A nanobody against a bacterial DUF4440 protein

An arginine stands out from a loop of the target, a bacterial DUF4440 domain-containing protein, beside a largely hydrophobic site rich in methionines. Every structure and change in binding described here is computed, and none is measured.

Target: MSNDEQAIRTLIDTWMSASRRGDTAVVLDLMTDDVVFMTPGRPPFGKVAFAAMSAQMQNVQMEGTAEIEELQVAGDWAFVRNHLNITIRPPGEAAPVHYAGYTLTILRKDASGRWRLSRDANLVAPKV

Starting nanobody: QVQLVESGGGLVQPGGSLRLSCVASGFDTNLAIDNWFRQAPGKEREFVAGVRGLTGKTYYADSVKGRFTVSRDDAKNTVYLQMNSLKPEDTGVYYCKRIDVGLFGFLWGQGTQVTVSS

This is the structural model for those sequences.
């Protein structure tokens, strides 16, 4: 495994753990200033919107995994195809609610050699 | 600025109906779990009804099944609670809550008062 591949795998692990504990500052530091997020049924949004929305919300208790199914590095660019599994236990539900699906993530390495998430297309949906 | 705003509360006689609205602004998402809760004086906030984005699957507390209907209007980013056959026991402040699955977060609305009394 190359140093770039290790750094990207570490980035994804850090993203997932910081997200689970609601550490928005860590998550924001893992993305480029010009990041674009794409999710179903929602217009694309960037870092400023992500930060503003996260700052107004309380953290939800969730469990989840991100399994890297494909990782390709091309110079200062990379892409990752993840398979996400997410479980949430909302009040009033008899059983946990499950979400799963793929993401396609584009990453960029800056001049200092640091990788950051630059684009993220999220196909997560409720499991039937 | 991100917020949920409830409306449609009021005073109604037993057996009457009300329709509550919860308008979300500053964000919308099909990965939402939208819930209604209520809080009577001196009691804890309790779940009333919920609806999931994308699937539209609905859930109800046993105390309101058959009388209340929850729904979403995605074009208006609005969640509704149709309350029929209202009882004095339905009195309380009704809150909407949105769980945003993509951002791992939730927020509450400010609440709207429902009073069922003759």
């Amino acid at each position: 495994m190359s140093n770039d591949e290790q750094a990207i795998r570490t980035l994804i692990d850090t993203w997932m753990s910081a997200s689970r504990r609601g550490d928005t500052a860590v998550v924001l530091d893992l993305m480029t200033d010009d990041v674009v997020f794409m999710t179903p049924g929602r217009p694309p949004f960037g870092k400023v919107a992500f930060a503003a929305m996260s700052a107004q919300m309380q953290n939800v208790q969730m469990e989840g995994t991100a399994e890297i199914e494909e990782l390709q590095v091309a110079g200062d660019w990379a892409f990752v195809r993840n398979h996400l599994n997410i479980t949430i236990r909302p009040p009033g539900e008899a059983a946990p609610v499950h979400y799963a699906g793929y993401t396609l993530t584009i990453l960029r390495k800056d001049a200092s050699g640091r990788w950051r998430l630059s684009r993220d297309a999220n196909l997560v949906a409720p499991k039937v | 600025q991100v917020q949920l705003v409830e409306s449609g509360g009021g005073l109604v006689q037993p057996g009457g109906s009300l329709r509550l609205s919860c308008v979300a602004s500053g964000f919308d998402t099909n990965l939402a779990i939208d819930n209604w809760f209520r809080q009577a004086p001196g009691k804890e906030r309790e779940f009333v009804a919920g609806v999931r984005g994308l699937t539209g699957k609905t859930y109800y507390a046993d105390s309101v099944k058959g009388r209340f209907t929850v729904s979403r209007d995605d074009a208006k980013n609005t969640v509704y609670l149709q309350m029929n056959s209202l009882k004095p026991e339905d009195t309380g402040v009704y809150y909407c809550k949105r769980i945003d699955v993509g951002l791992f977060g939730f927020l509450w609305g400010q609440g709207t008062q429902v009073t069922v009394s003759s």

Numbering is sequential along each chain, without an antibody scheme. The arginine is target R42. All replacements are in the binder, and each mutant is built on and compared with the baseline, the best design so far.

1. Q: In CDR2, R52 forms a salt bridge with target E93 and rests on V97, while G53 grazes target P126. What happens to binding with R52N and G53A? A: It likely drops sharply. The mutant has no reliable pose, so its contacts offer no explanation, and neither replacement can be singled out.

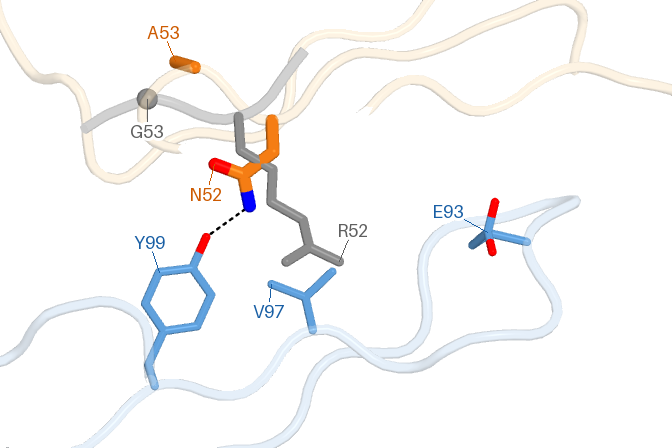
R52N and G53A near target E93, V97 and Y99, with old side chains gray, new ones orange and target residues blue. In every panel, a dashed line is a polar contact in that particular model; the discussion ignores those that don't recur across predictions.

2. Q: D100 in CDR3 pairs with target R42 and touches M57. Could D100E cost the binder some grip? A: Yes, the predicted grip loosens. Glutamate lies against target M53 and M57 but loses the salt bridge, which passes to binder D28. The longer side chain probably positions its charge less well.

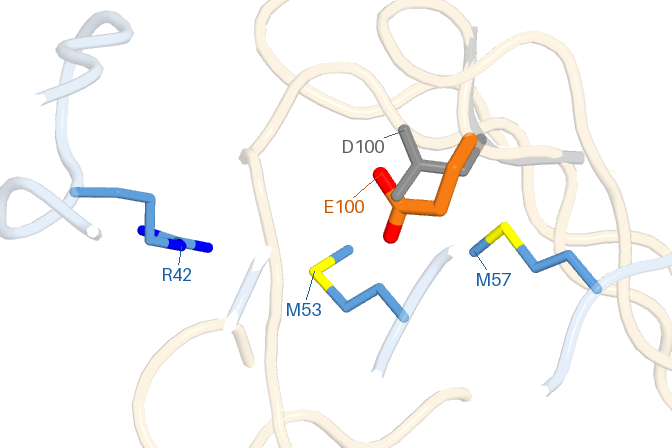
D100E with target R42, M53 and M57.

3. Q: L31 in CDR1 rests against target Y99. How does L31I affect the thermodynamic favourability of binding? A: It goes down in the model. Isoleucine only brushes target Y99 and V124, suggesting that branching nearer the backbone spoils the fit.

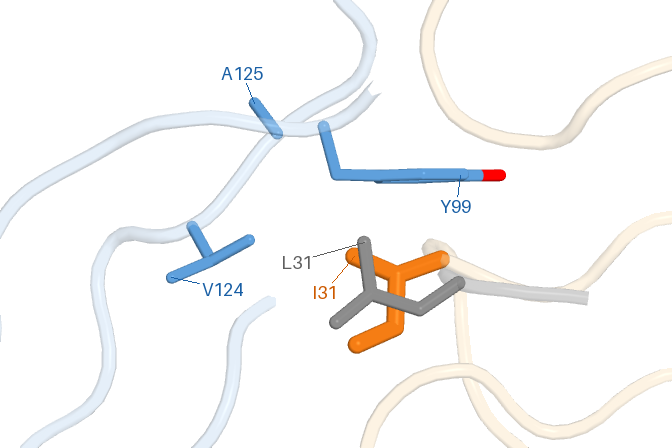
L31I with target Y99, V124 and A125.

4. Q: G26 in CDR1 skims target M53. What happens to binding with G26P? A: It likely stays put. Proline makes no lasting contact, and there is apparently little to lose at this edge. The baseline keeps glycine.

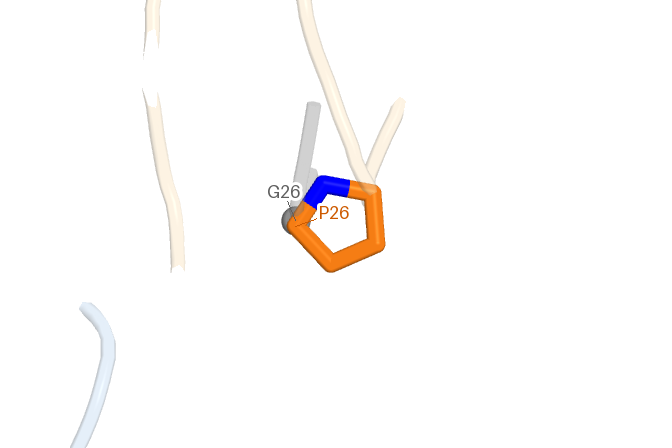
G26P, with no target residue near enough to draw.

5. Q: G105 in CDR3 lightly touches target M57, Q58 and V60. Could G105Y weaken the hold? A: Yes, the predicted loss is large, and no dependable pose emerges. A rigid aromatic ring may be hard to accommodate here, though no contacts are available to confirm that.

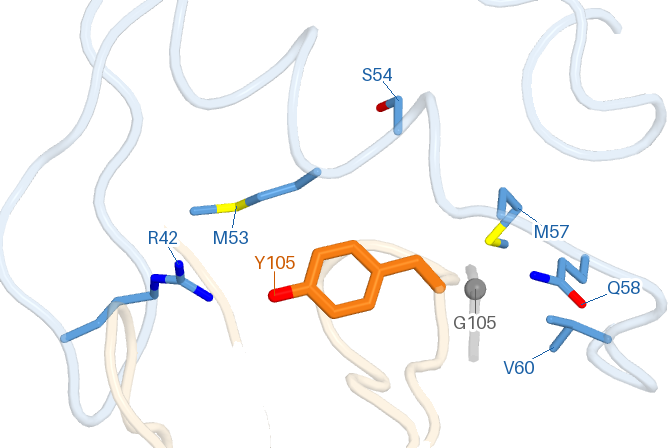
G105Y with target M57, Q58, V60 and nearby residues.

6. Q: In CDR1, F27 lies on target M53 and M57, and the D28 backbone hydrogen-bonds to target R42. How do F27P and D28N affect the favourability of binding? A: It is predicted to fall. N28 keeps the hydrogen bond, while P27 meets R42 instead of the methionines. Lost hydrophobic cover is a plausible cause, but the replacements are not separated.

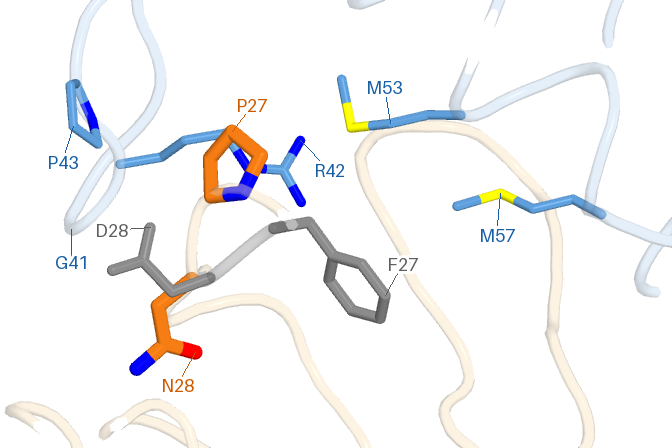
F27P and D28N with target R42, M53 and M57.

7. Q: I33 in CDR1 leans on target Y99. What happens to binding with I33T? A: It likely goes down steeply. Threonine hydrogen-bonds to Y99, but binder L31 loses that ring and F27 loses target M57. A polar bond seems a poor substitute for hydrophobic packing here.

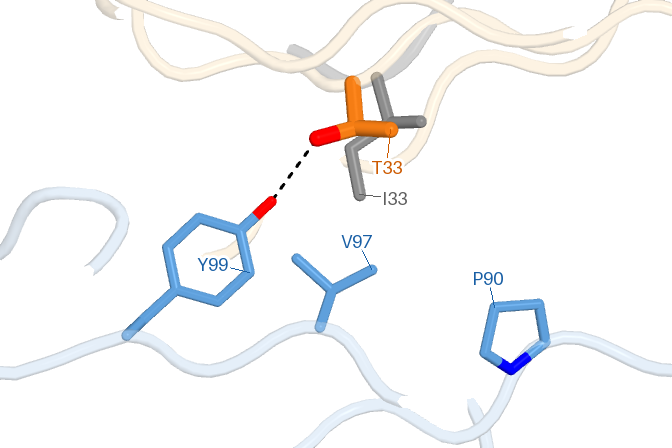
I33T with target P90, V97 and Y99.

8. Q: G26 skims target M53, while F106 in CDR3 covers target Q58, N59 and V60 and bonds backbone to backbone with Q58. Could G26T and F106L cost some grip? A: Yes, the modelled grip loosens. T26 finds no stable partner, and L106 keeps the backbone bond but leaves N59. Binder F27 and L31 also lose target M57 and Y99, respectively, so a shifted CDR1 may contribute. Which replacement is responsible is unclear.

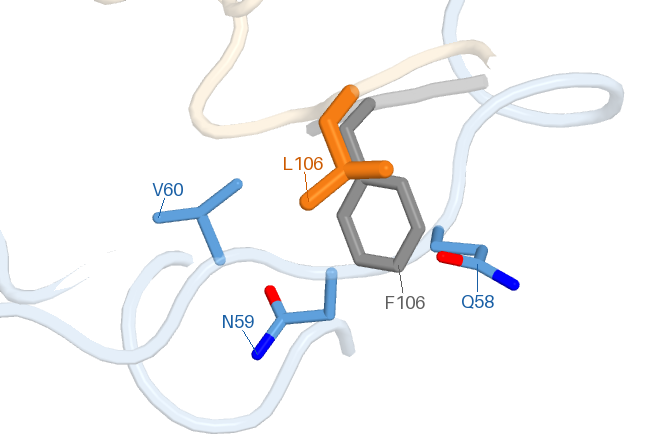
F106L with target Q58, N59 and V60.

9. Q: The D28 backbone bonds to target R42, and I99 in CDR3 touches target P90. How do D28Y and I99W affect the favourability of binding? A: The computed favourability plunges, and the mutant cannot be placed with confidence. Either large ring might crowd the interface, but this remains a guess.

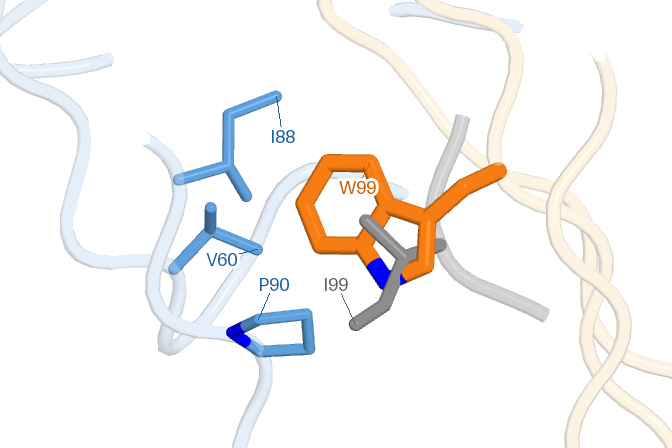
I99W with target V60, I88 and P90.

10. Q: D28 bonds through its backbone to target R42, and F106 lies along target Q58 to V60. What happens to binding with D28T and F106S? A: It likely goes up, and this mutant becomes the baseline. T28 only grazes target G41 and R42, and S106 retains just the backbone bond to Q58. Elsewhere, binder L31 gains target V124 and binder I99 gains target I88. The loops may settle better, though neither replacement can take the credit alone.

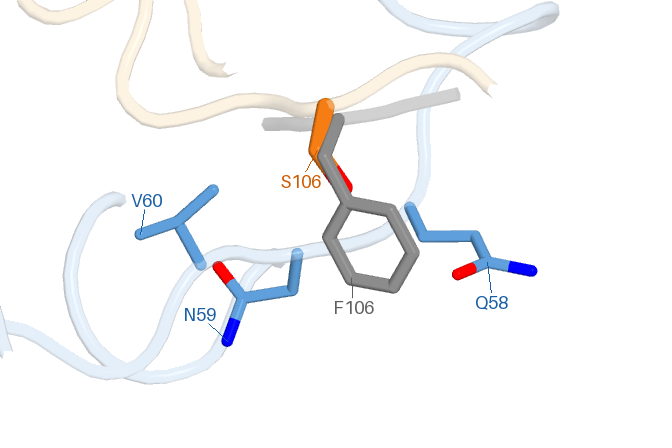
F106S with target Q58, N59 and V60.

11. Q: T29 in CDR1 now just brushes target P40, G41 and R42. Could T29F weaken the hold? A: Yes, the predicted hold weakens. The ring reaches target R42 and M53, but binder V2, F27 and I99 lose packing on target Q56, M57 and I88, respectively. The added bulk seems to displace other contacts.

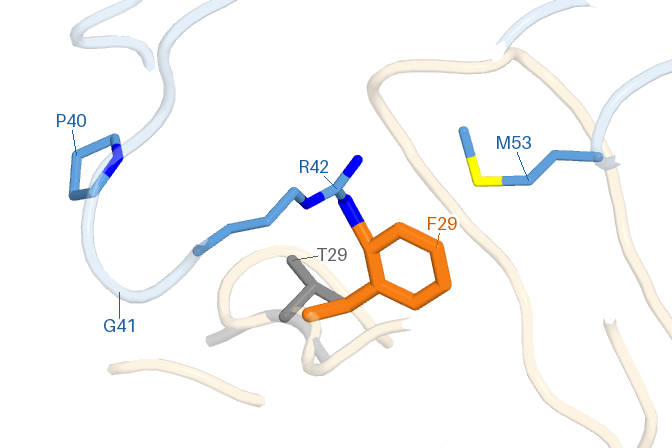
T29F with target P40, G41, R42 and M53.

12. Q: R52 pairs with target E93 and rests on V97. How does R52V affect the favourability of binding? A: It is predicted to rise, and the replacement joins the baseline. Valine gives up the salt bridge but keeps V97, while binder N35 gains target P91 and F27 regains target M53. A compact hydrophobic group may suit this spot better than a flexible, charged one, since exposed salt bridges often contribute little.

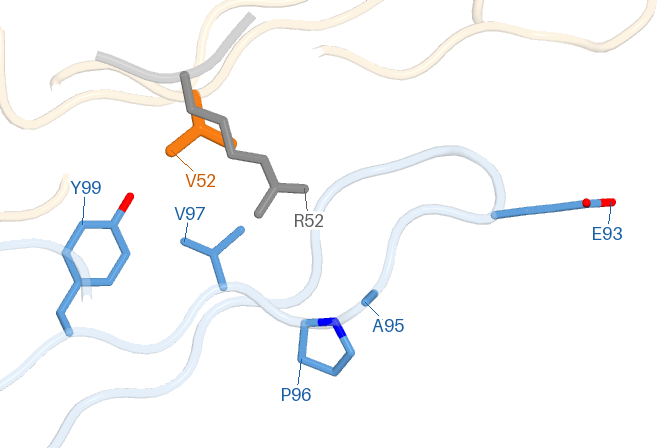
R52V with target E93, V97 and Y99.

13. Q: G105 sits lightly against target M57, Q58 and V60. What happens to binding with G105K? A: It likely changes little, so glycine stays. Lysine hydrogen-bonds to target T24 and lies along S54, M57 and Q58, while binder D100 and L103 lose M57. Gains and losses may cancel. Its flexibility could explain why it fits where tyrosine fares badly.

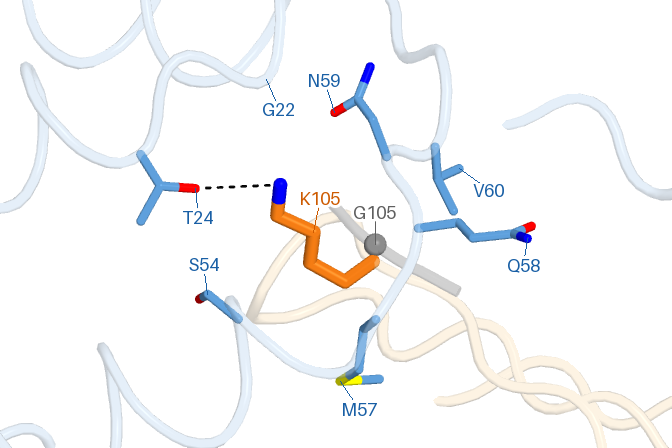
G105K with target T24, S54, M57 and Q58.

14. Q: F27 rests on target M53, and L54 in CDR2 on target P126. Could F27M and L54V cost some grip? A: Yes, the computed grip slackens. V54 keeps P126, but M27 merely skims target R42 and M57. As with F27P, losing the ring on M53 may matter, although both mutants carry a second replacement.

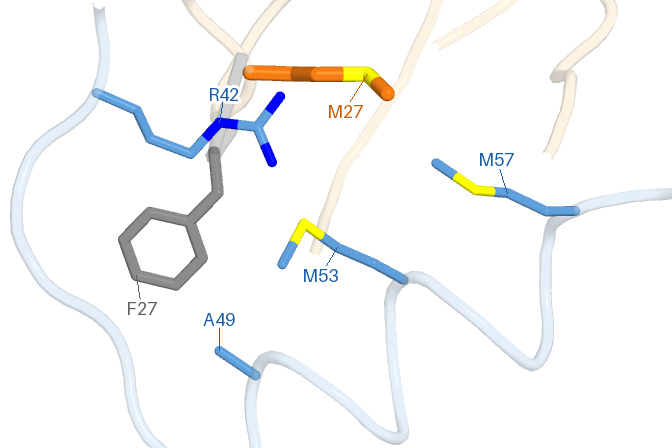
F27M with target R42, A49, M53 and M57.

15. Q: K57 in CDR2 has no lasting contact with the target. How does K57R affect the favourability of binding? A: It goes up in the model, and R57 enters the baseline. Arginine hydrogen-bonds to the backbone of target A95 and P96. Its broad guanidinium group probably reaches carbonyls that lysine cannot hold.

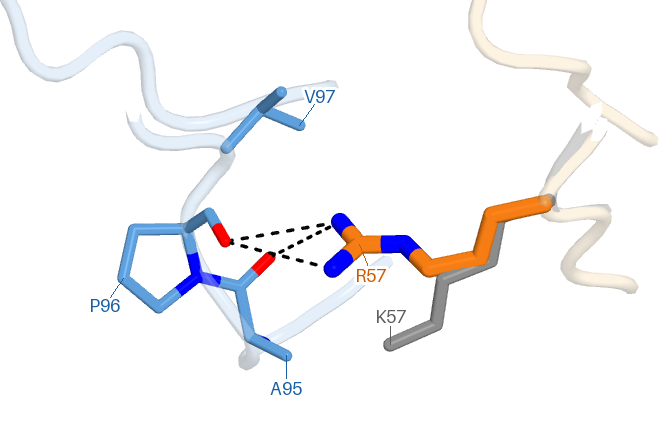
K57R with target A95, P96 and V97.

16. Q: L103 in CDR3 nestles among target F45, F50, M53 and M57. What happens to binding with L103Y? A: It likely goes down. Tyrosine keeps the other partners but loses M57. This hydrophobic pocket seems to prefer leucine to a larger ring with a polar tip.

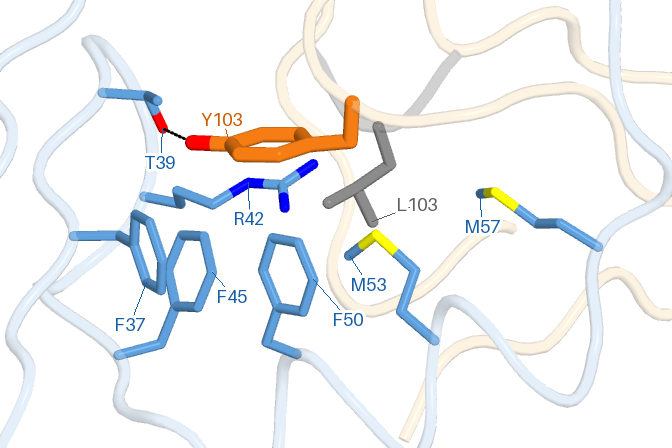
L103Y with target F45, F50, M53 and M57.

17. Q: T55 in CDR2 touches target P126. Could T55I loosen the grip? A: No, the predicted grip stays about as before, and threonine is kept. Isoleucine adds target V128, while binder F104 gains target R20 and N59 but loses I86. Extra contact at the target's chain end apparently adds little.

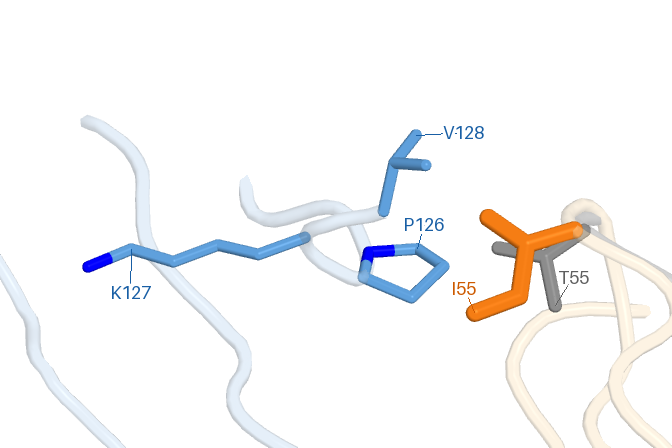
T55I with target P126, K127 and V128.

The best design is mutant 15, carrying D28T, R52V, K57R and F106S. Its modelled interface is confident, and it is predicted to bind far better than the start.

Final nanobody: QVQLVESGGGLVQPGGSLRLSCVASGFTTNLAIDNWFRQAPGKEREFVAGVVGLTGRTYYADSVKGRFTVSRDDAKNTVYLQMNSLKPEDTGVYYCKRIDVGLFGSLWGQGTQVTVSS

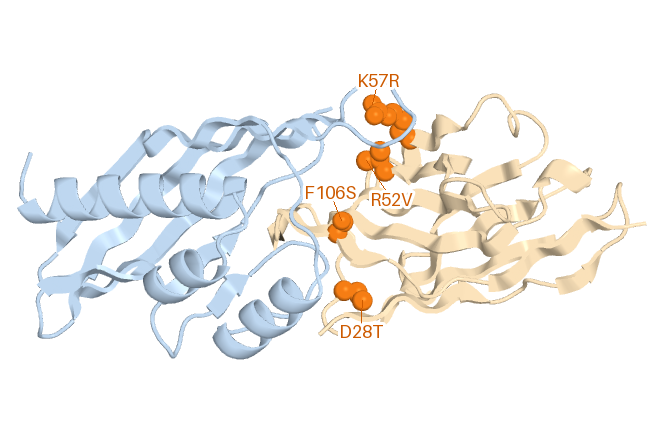
The final complex, with the target pale blue, the binder pale orange and the changed side chains as orange spheres.

What does this target want? The predictions favor a hydrophobic core, with binder L103 among target F45, F50, M53 and M57, and binder L31 and I33 against target Y99. Binder F27 on target M53 probably helps too. Binder V101 and F104 also pack into the site, though neither is varied.

Around that core, the predictions favor a short acid at binder 100 for target R42, a compact hydrophobic residue at 52 for target V97, and arginine at 57 for the backbone of target A95 and P96. T28 and S106 are favored as a pair, with the backbone bond to target Q58 preserved.

They argue against a polar residue at binder 33, isoleucine at 31, a longer acid at 100, and the aromatic replacements tried at 29, 103 and 105, even where these add new contacts.